Interviewer: This site on L-rhamnose mutarotase mixes aromatic and aliphatic side chains with charges of both signs, so a binder has to cover greasy surface without leaving a charge stranded. Here are the target and our starting nanobody, each numbered sequentially along its chain rather than by an antibody scheme.

Target: MTRVCFQLRIDPDRLDEYRHRHAAVWPEMLRELEASGRRNYSLFLRPDGLLIGYYETDSATASDAHLAQSRVAAIWEEYMADLFVGRSGRADQAAITLEEVFHLEDQLAELDQHHPHAGTTPPLDDSDPNEGER

Starting nanobody: QVQLQESGGGLVQAGGSLRLSCAASGSFSGLIYAGWYRQAPGKQRELVAAIFGSGSTEYANSVKGRFTISRDNAANTVYLQMNSLKPEDTAVYYCNVYLLKPSGTLTEYWGQGTQVTVSS

In silico complex, binder last:
């Protein structure tokens, strides 16, 4: 599983229109995103027009290939094109991918490999193992 | 209901011209995309030309400079003007549209196909 984070720039004067068009994305576009293998897909918008996207997939290459071949995705991208700053072409092909520098669960799993005692404490021995309190 | 009415095909000599039409009618709020595809015997269906709601167009390399796609928004009709026709343009041409329904659903429709035959 791969985590993908990317950024794009929305025209700051068109943010309300951007929000409006994403309030009820076409069901056909939602199905294409799902079919492309993208999960946990969210878009976050800063007031100055910075857009941050995040999703998870088993293969970013396969997901990109599916969407590049999708007529529905192409129609959606053309429908959205007037909201983006300074670029011609598809927005999903102009996105800047961001480097992952931290993932909590990866580092927790590494700790479990080096400290495997967590959650494996044996049951108490009924043959009178006296543990001083304290 | 949505209906597509295709017209304009036929037999023409090489170097001639034809104009294909595809008119959409019925219950929808917008024609968001229209395209013409063609399929020759034994070949896969291929995109010939497309026009988006924005007015942006796409063309197959084999038809650039000879074919022009256009639309009449008031009539919900798309046209393919085919000039300087060649025998290799012989195929069944299919209109393909995506219509936005009042419900917010984007729905794909295909025409029945129109034969274009270009004689040498």

How do they meet?

Designer: Every structure and outcome here is a model's prediction, untested by experiment. The target presents R71, V72, I75 and E78 on a helical surface, along with W26 in a loop and E28 nearby. The nanobody's CDR1 lies against I75 and R71, its CDR2 reaches E78, I75 and R71, and its CDR3 extends from that surface to W26 and E28. We compare each mutant with the reference, the best design so far, which is initially this one.

Interviewer: What does F52→P in the nanobody's CDR2 do?

Designer: It ranks far worse, with no reliable binding pose. F52 rests on the target's I75 and E78. Proline removes that broad ring and constrains the backbone, and either could be responsible.

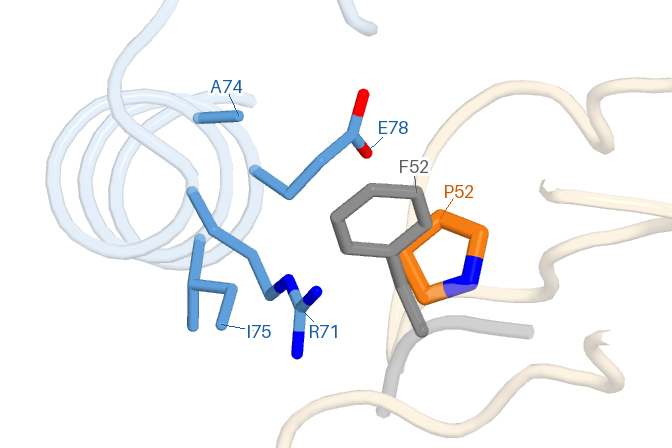
F52→P near target R71, A74, I75 and E78, with the old side chain gray, the new one orange and target residues blue. These views use one predicted model apiece and draw its polar contacts as dashes; the discussion ignores those that don't recur across predictions.

Interviewer: And Y33→I + F52→Y, across CDR1 and CDR2?

Designer: Again the ranking falls sharply, and the model cannot place the binder with confidence. The nanobody's Y33 lies against target R71 and I75 and hydrogen-bonds to R71. Isoleucine has neither its ring nor its hydroxyl, while tyrosine adds a polar group at 52. We cannot separate the two effects.

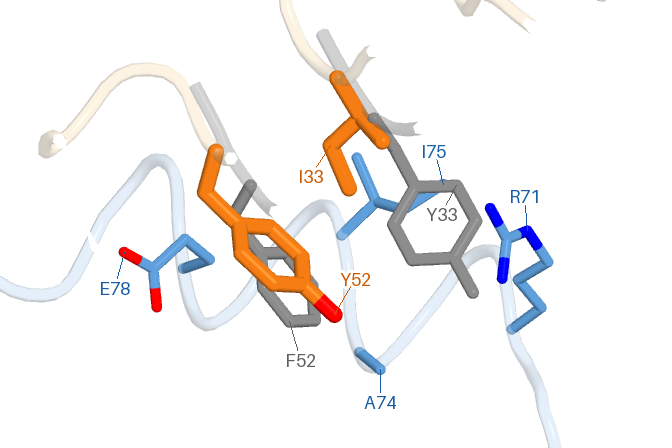
Y33→I + F52→Y beside target R71, A74, I75 and E78.

Interviewer: What about S54→A in CDR2?

Designer: The ranking is essentially unchanged, so the reference stays. Serine hydrogen-bonds to target E78, and alanine does so through its backbone. The hydroxyl therefore seems dispensable.

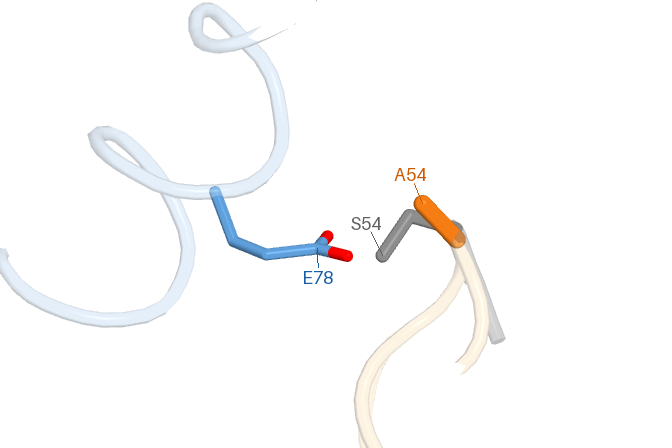
S54→A next to target E78.

Interviewer: Suppose we take F52→R.

Designer: That ranks much worse and yields no dependable pose. Arginine could in principle pair with target E78, but phenylalanine also covers I75. A flexible, charged side chain is probably a poor cover for that hydrocarbon.

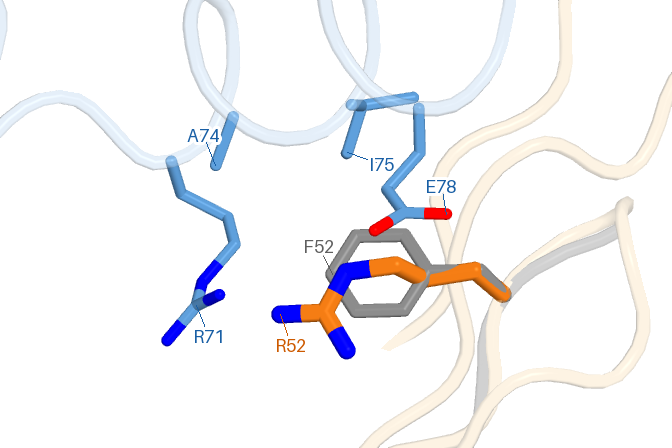
F52→R laid onto the earlier design's pose, with target R71, A74, I75 and E78.

Interviewer: How does Y33→V + E58→W fare?

Designer: Far worse than the reference, without a trustworthy pose. In the reference, both binder positions engage target R71: Y33 by packing and a hydrogen bond, and E58, in CDR2, by a salt bridge. Valine and tryptophan may leave that arginine short of partners, though neither can be blamed individually.

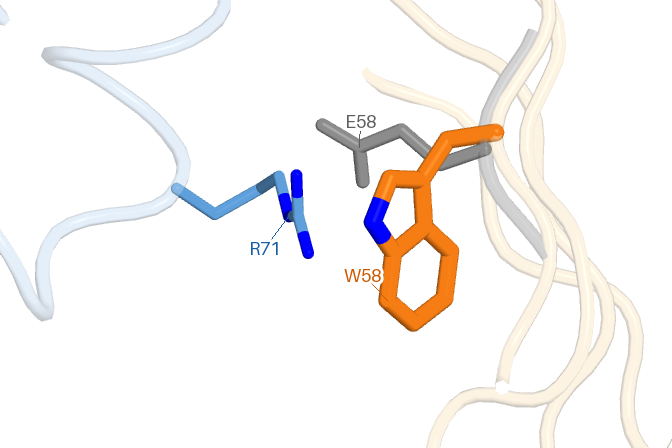
E58→W, with the mutant laid onto the earlier design's pose, near target R71.

Interviewer: And Y33→D + S56→R?

Designer: The modelled interaction gets weaker. D33 forms a salt bridge with target R71 and still touches I75. In CDR2, R56 replaces serine's hydrogen bond to target E78 with packing and a salt bridge. The binder's I32 also reaches target W26, but its E58 loses the bridge to R71. Two new charge pairs apparently fail to repay what is given up, perhaps because charges are costly to strip of water.

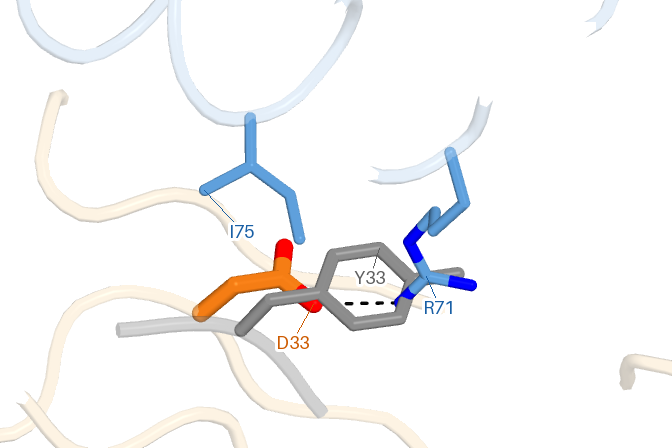
Y33→D with target R71 and I75.

Interviewer: In CDR3, what happens with Y98→L?

Designer: It ranks about level and is not kept. Tyrosine lies against target R71, V72 and I75, whereas leucine only grazes R71 and I75. Other binder residues may compensate: N96 hydrogen-bonds to R71, E108 takes over the salt bridge from E58, and I32 meets target W26.

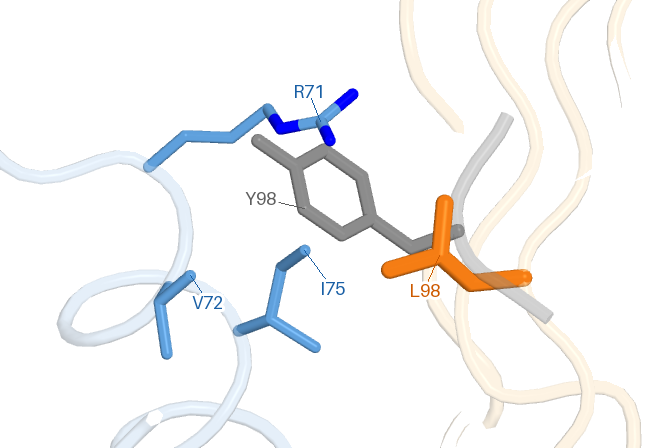
Y98→L facing target R71, V72 and I75.

Interviewer: What about F52→V?

Designer: This mutant ranks far worse, and its placement is uncertain. Valine is hydrophobic but probably too short to span target I75 and E78 as phenylalanine does. Greasiness alone seems insufficient.

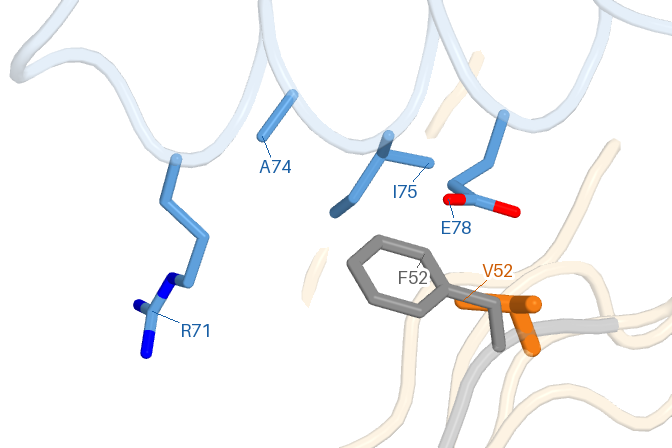
F52→V near target R71, A74, I75 and E78.

Interviewer: And S56→T?

Designer: The modelled interaction gets stronger, making this the new reference. Threonine preserves serine's hydrogen bond to target E78 and also packs against that residue. Its extra methyl plausibly adds contact at no cost to the polar pairing.

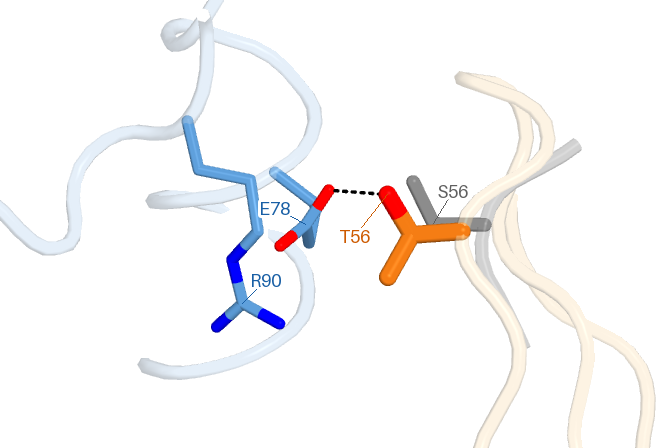
S56→T with target E78 and R90.

Interviewer: With T56 in place, how does Y33→P + L106→V do?

Designer: It ranks much worse, and no convincing pose emerges. In this reference, Y33 covers target R71 and I75, while L106 in CDR3 touches W26 and makes a backbone hydrogen bond to E28. Both substitutions reduce side-chain reach, and proline may distort CDR1, but their shares are unknown.

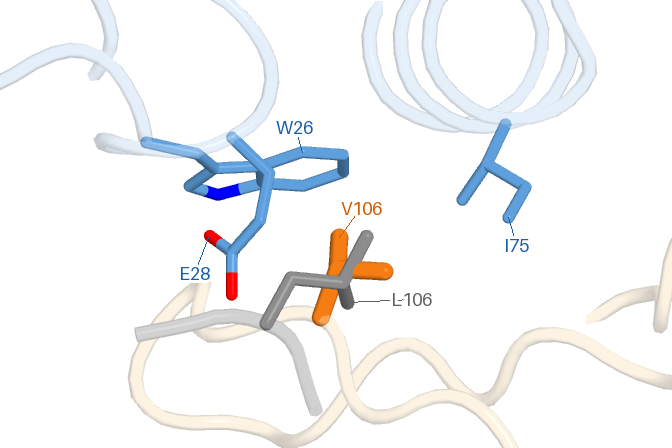
L106→V beside target W26, E28 and I75.

Interviewer: What comes of S54→G + G104→P?

Designer: The pair ranks better, and both carry forward. G54 bonds to target E78 through its backbone, in place of serine's hydrogen bond. In CDR3, G104 only brushes target W26 and P27, whereas proline settles against W26. Proline rings often pack well on aromatic faces and can steady a loop, but without either single mutant the credit stays with the pair.

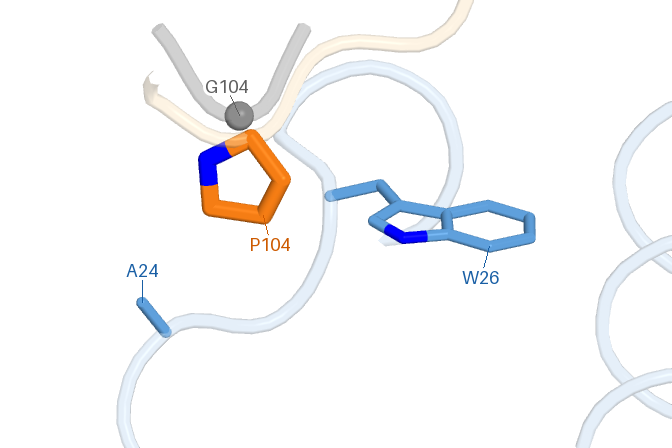
G104→P near target A24 and W26.

Interviewer: Also in CDR3, what about L100→F?

Designer: The modelled interaction becomes much weaker. Phenylalanine contacts target W26 just as leucine does, but the binder's P104 loses W26 and its T105 loses target P27. The larger ring may push the neighbouring loop away.

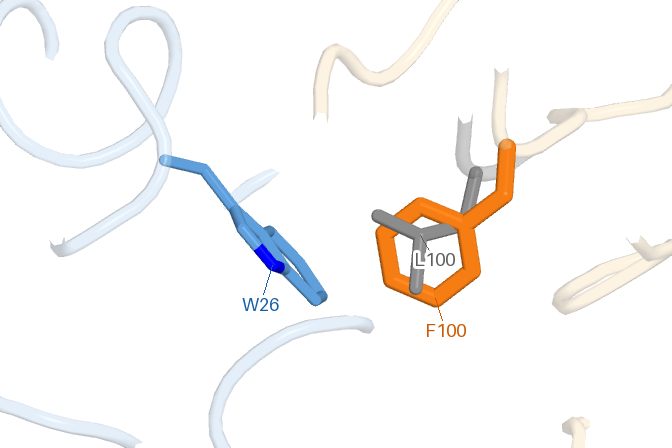
L100→F against target W26.

Interviewer: And L100→Y?

Designer: That also ranks far worse. Tyrosine keeps the contact with target W26, while the binder's L106 loses V72. This small change hardly explains such a large drop, but together the two mutants suggest that leucine fits here better than an aromatic ring.

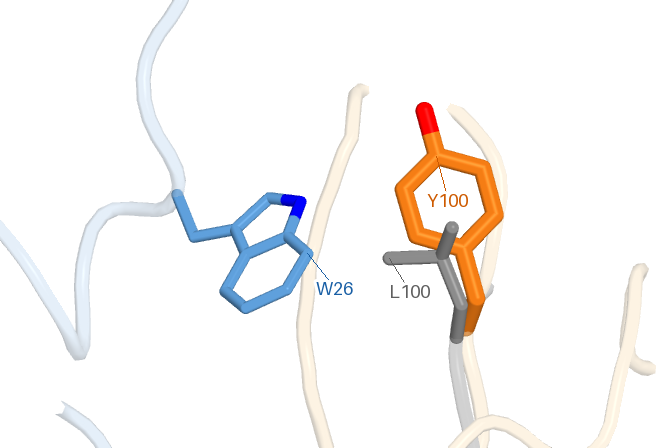
L100→Y against target W26.

Interviewer: Back in CDR2, what does G55→P do?

Designer: It ranks worse. G55 makes a backbone hydrogen bond to target E78, whereas proline, which has no amide hydrogen to donate, makes no lasting target contact. The binder's G54 also loses its bond to E78, and L106 loses V72, suggesting that the disturbance spreads.

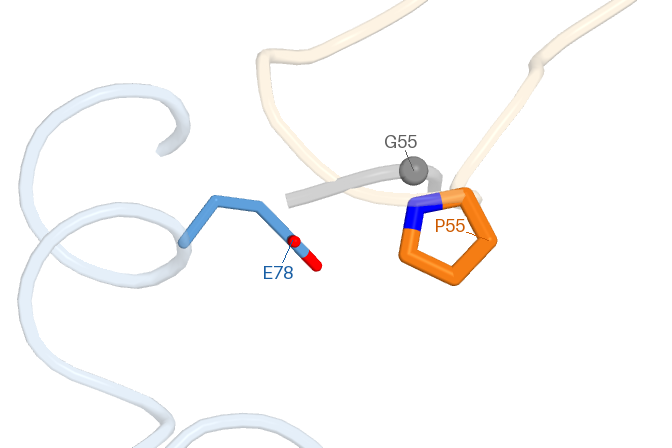
G55→P near target E78.

Interviewer: How about I32→M in CDR1?

Designer: The modelled interaction strengthens, and M32 joins the reference. Isoleucine touches target W26, I75 and Y79, while methionine retains only the two aromatics. The binder's T56 also gains a backbone hydrogen bond to E78. A flexible, sulfur-containing chain may fit those rings better, although the contacts alone do not establish that.

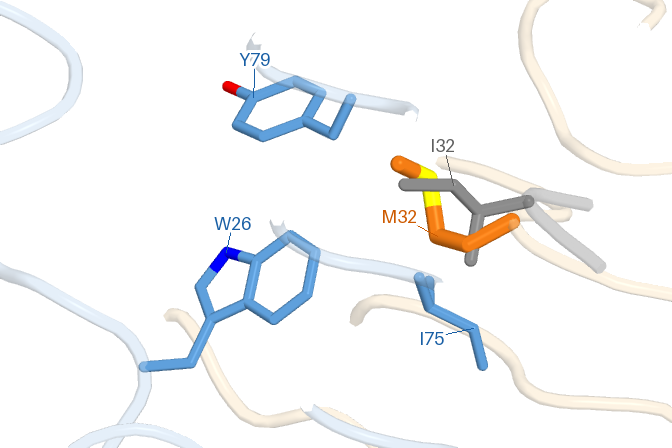
I32→M among target W26, I75 and Y79.

Interviewer: And F52→L on that background?

Designer: The mutant ranks worse. Phenylalanine here spans target A74, I75 and E78, but leucine reaches only E78, and the binder's T56 stops packing on that glutamate. Leucine seems to supply enough bulk to preserve a pose, without the ring's coverage.

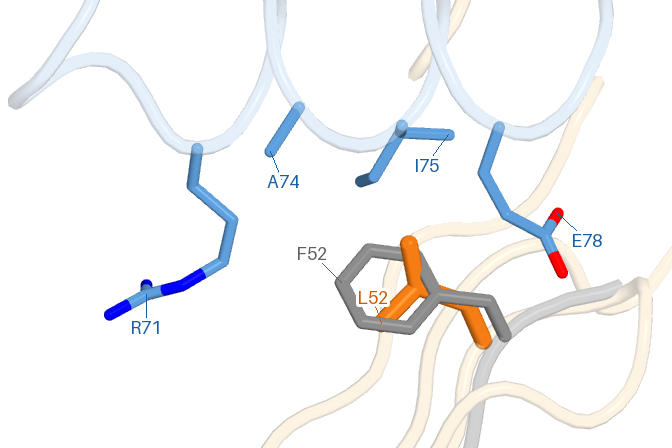
F52→L with target R71, A74, I75 and E78.

Interviewer: What happens with L106→M?

Designer: The modelled interaction weakens. Both residues touch target W26 and make a backbone hydrogen bond to E28. Methionine adds packing on E28 but gives up V72 and I75, so leucine's branched end probably links those hydrophobic surfaces better.

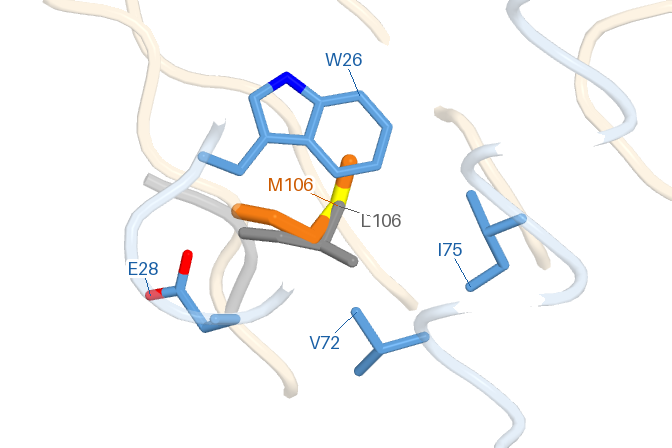
L106→M near target W26, E28, V72 and I75.

Interviewer: And F52→Q + Y98→L?

Designer: Together they rank far worse. Q52 contacts target A74 and E78 and hydrogen-bonds to A74's backbone, but loses I75. L98 retains tyrosine's contacts with R71 and I75. Elsewhere in the binder, N96 and E108 engage R71 as E58 lets go, M32 gains I75 while L106 loses it, and T56 no longer packs on E78. Since Y98→L alone makes little difference in the starting design, glutamine is the likelier cause, though the background differs.

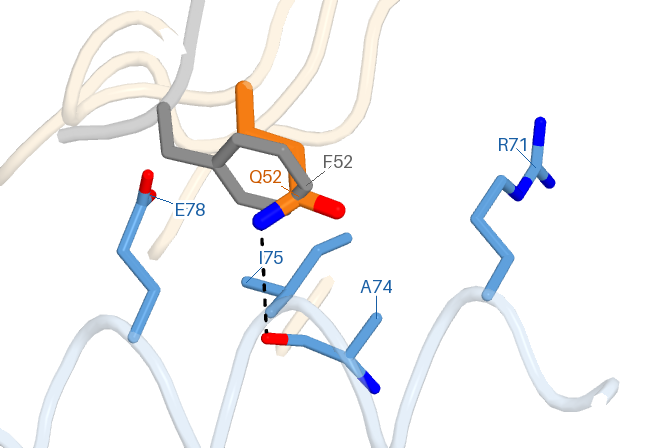
F52→Q beside target R71, A74, I75 and E78.

Interviewer: Which design comes out best overall?

Designer: The one carrying I32→M + S54→G + S56→T + G104→P. It ranks far better than the start, and its interface is predicted with confidence.

Its sequence is: QVQLQESGGGLVQAGGSLRLSCAASGSFSGLMYAGWYRQAPGKQRELVAAIFGGGTTEYANSVKGRFTISRDNAANTVYLQMNSLKPEDTAVYYCNVYLLKPSPTLTEYWGQGTQVTVSS

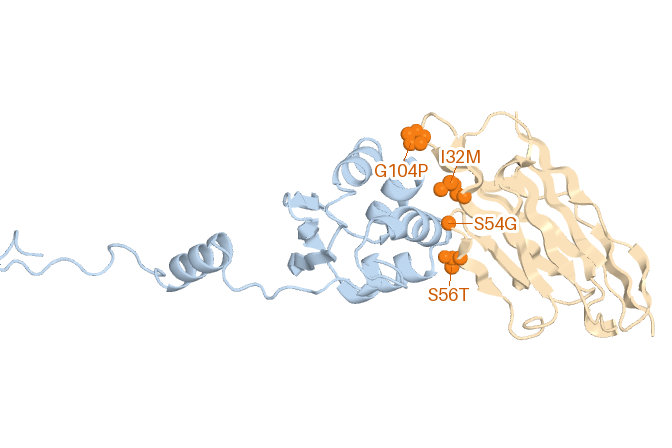
The whole final complex, with the target pale blue, the nanobody pale orange and the side chains that differ from the start as orange spheres.

Interviewer: So what does this target want from a binder?

Designer: The predictions favor hydrophobic cover of the right shape, bordered by polar partners. Over the target's A74, I75 and E78, they favor phenylalanine at binder position 52, where every mutant ranks worse. The binder's Y33 and Y98 cover R71 and I75, and E58 pairs with R71. Position 98 can tolerate leucine. Every mutant lacking Y33 ranks worse, though each also carries another substitution.

For target E78, the predictions favor backbone hydrogen bonds from binder positions 54 to 56, with glycines at 54 and 55 and a small hydroxyl-bearing threonine at 56. Around target W26, they favor nonaromatic hydrophobic side chains: M32, which also meets Y79, L100, L106, which also reaches V72, I75 and E28, and P104, supported only in combination with G54.

They disfavor smaller or polar replacements at 52, aromatic rings at 100, proline at 55, methionine at 106, and the trade of Y33 and S56 for charged residues. A new contact seems to help only when the surrounding fit survives.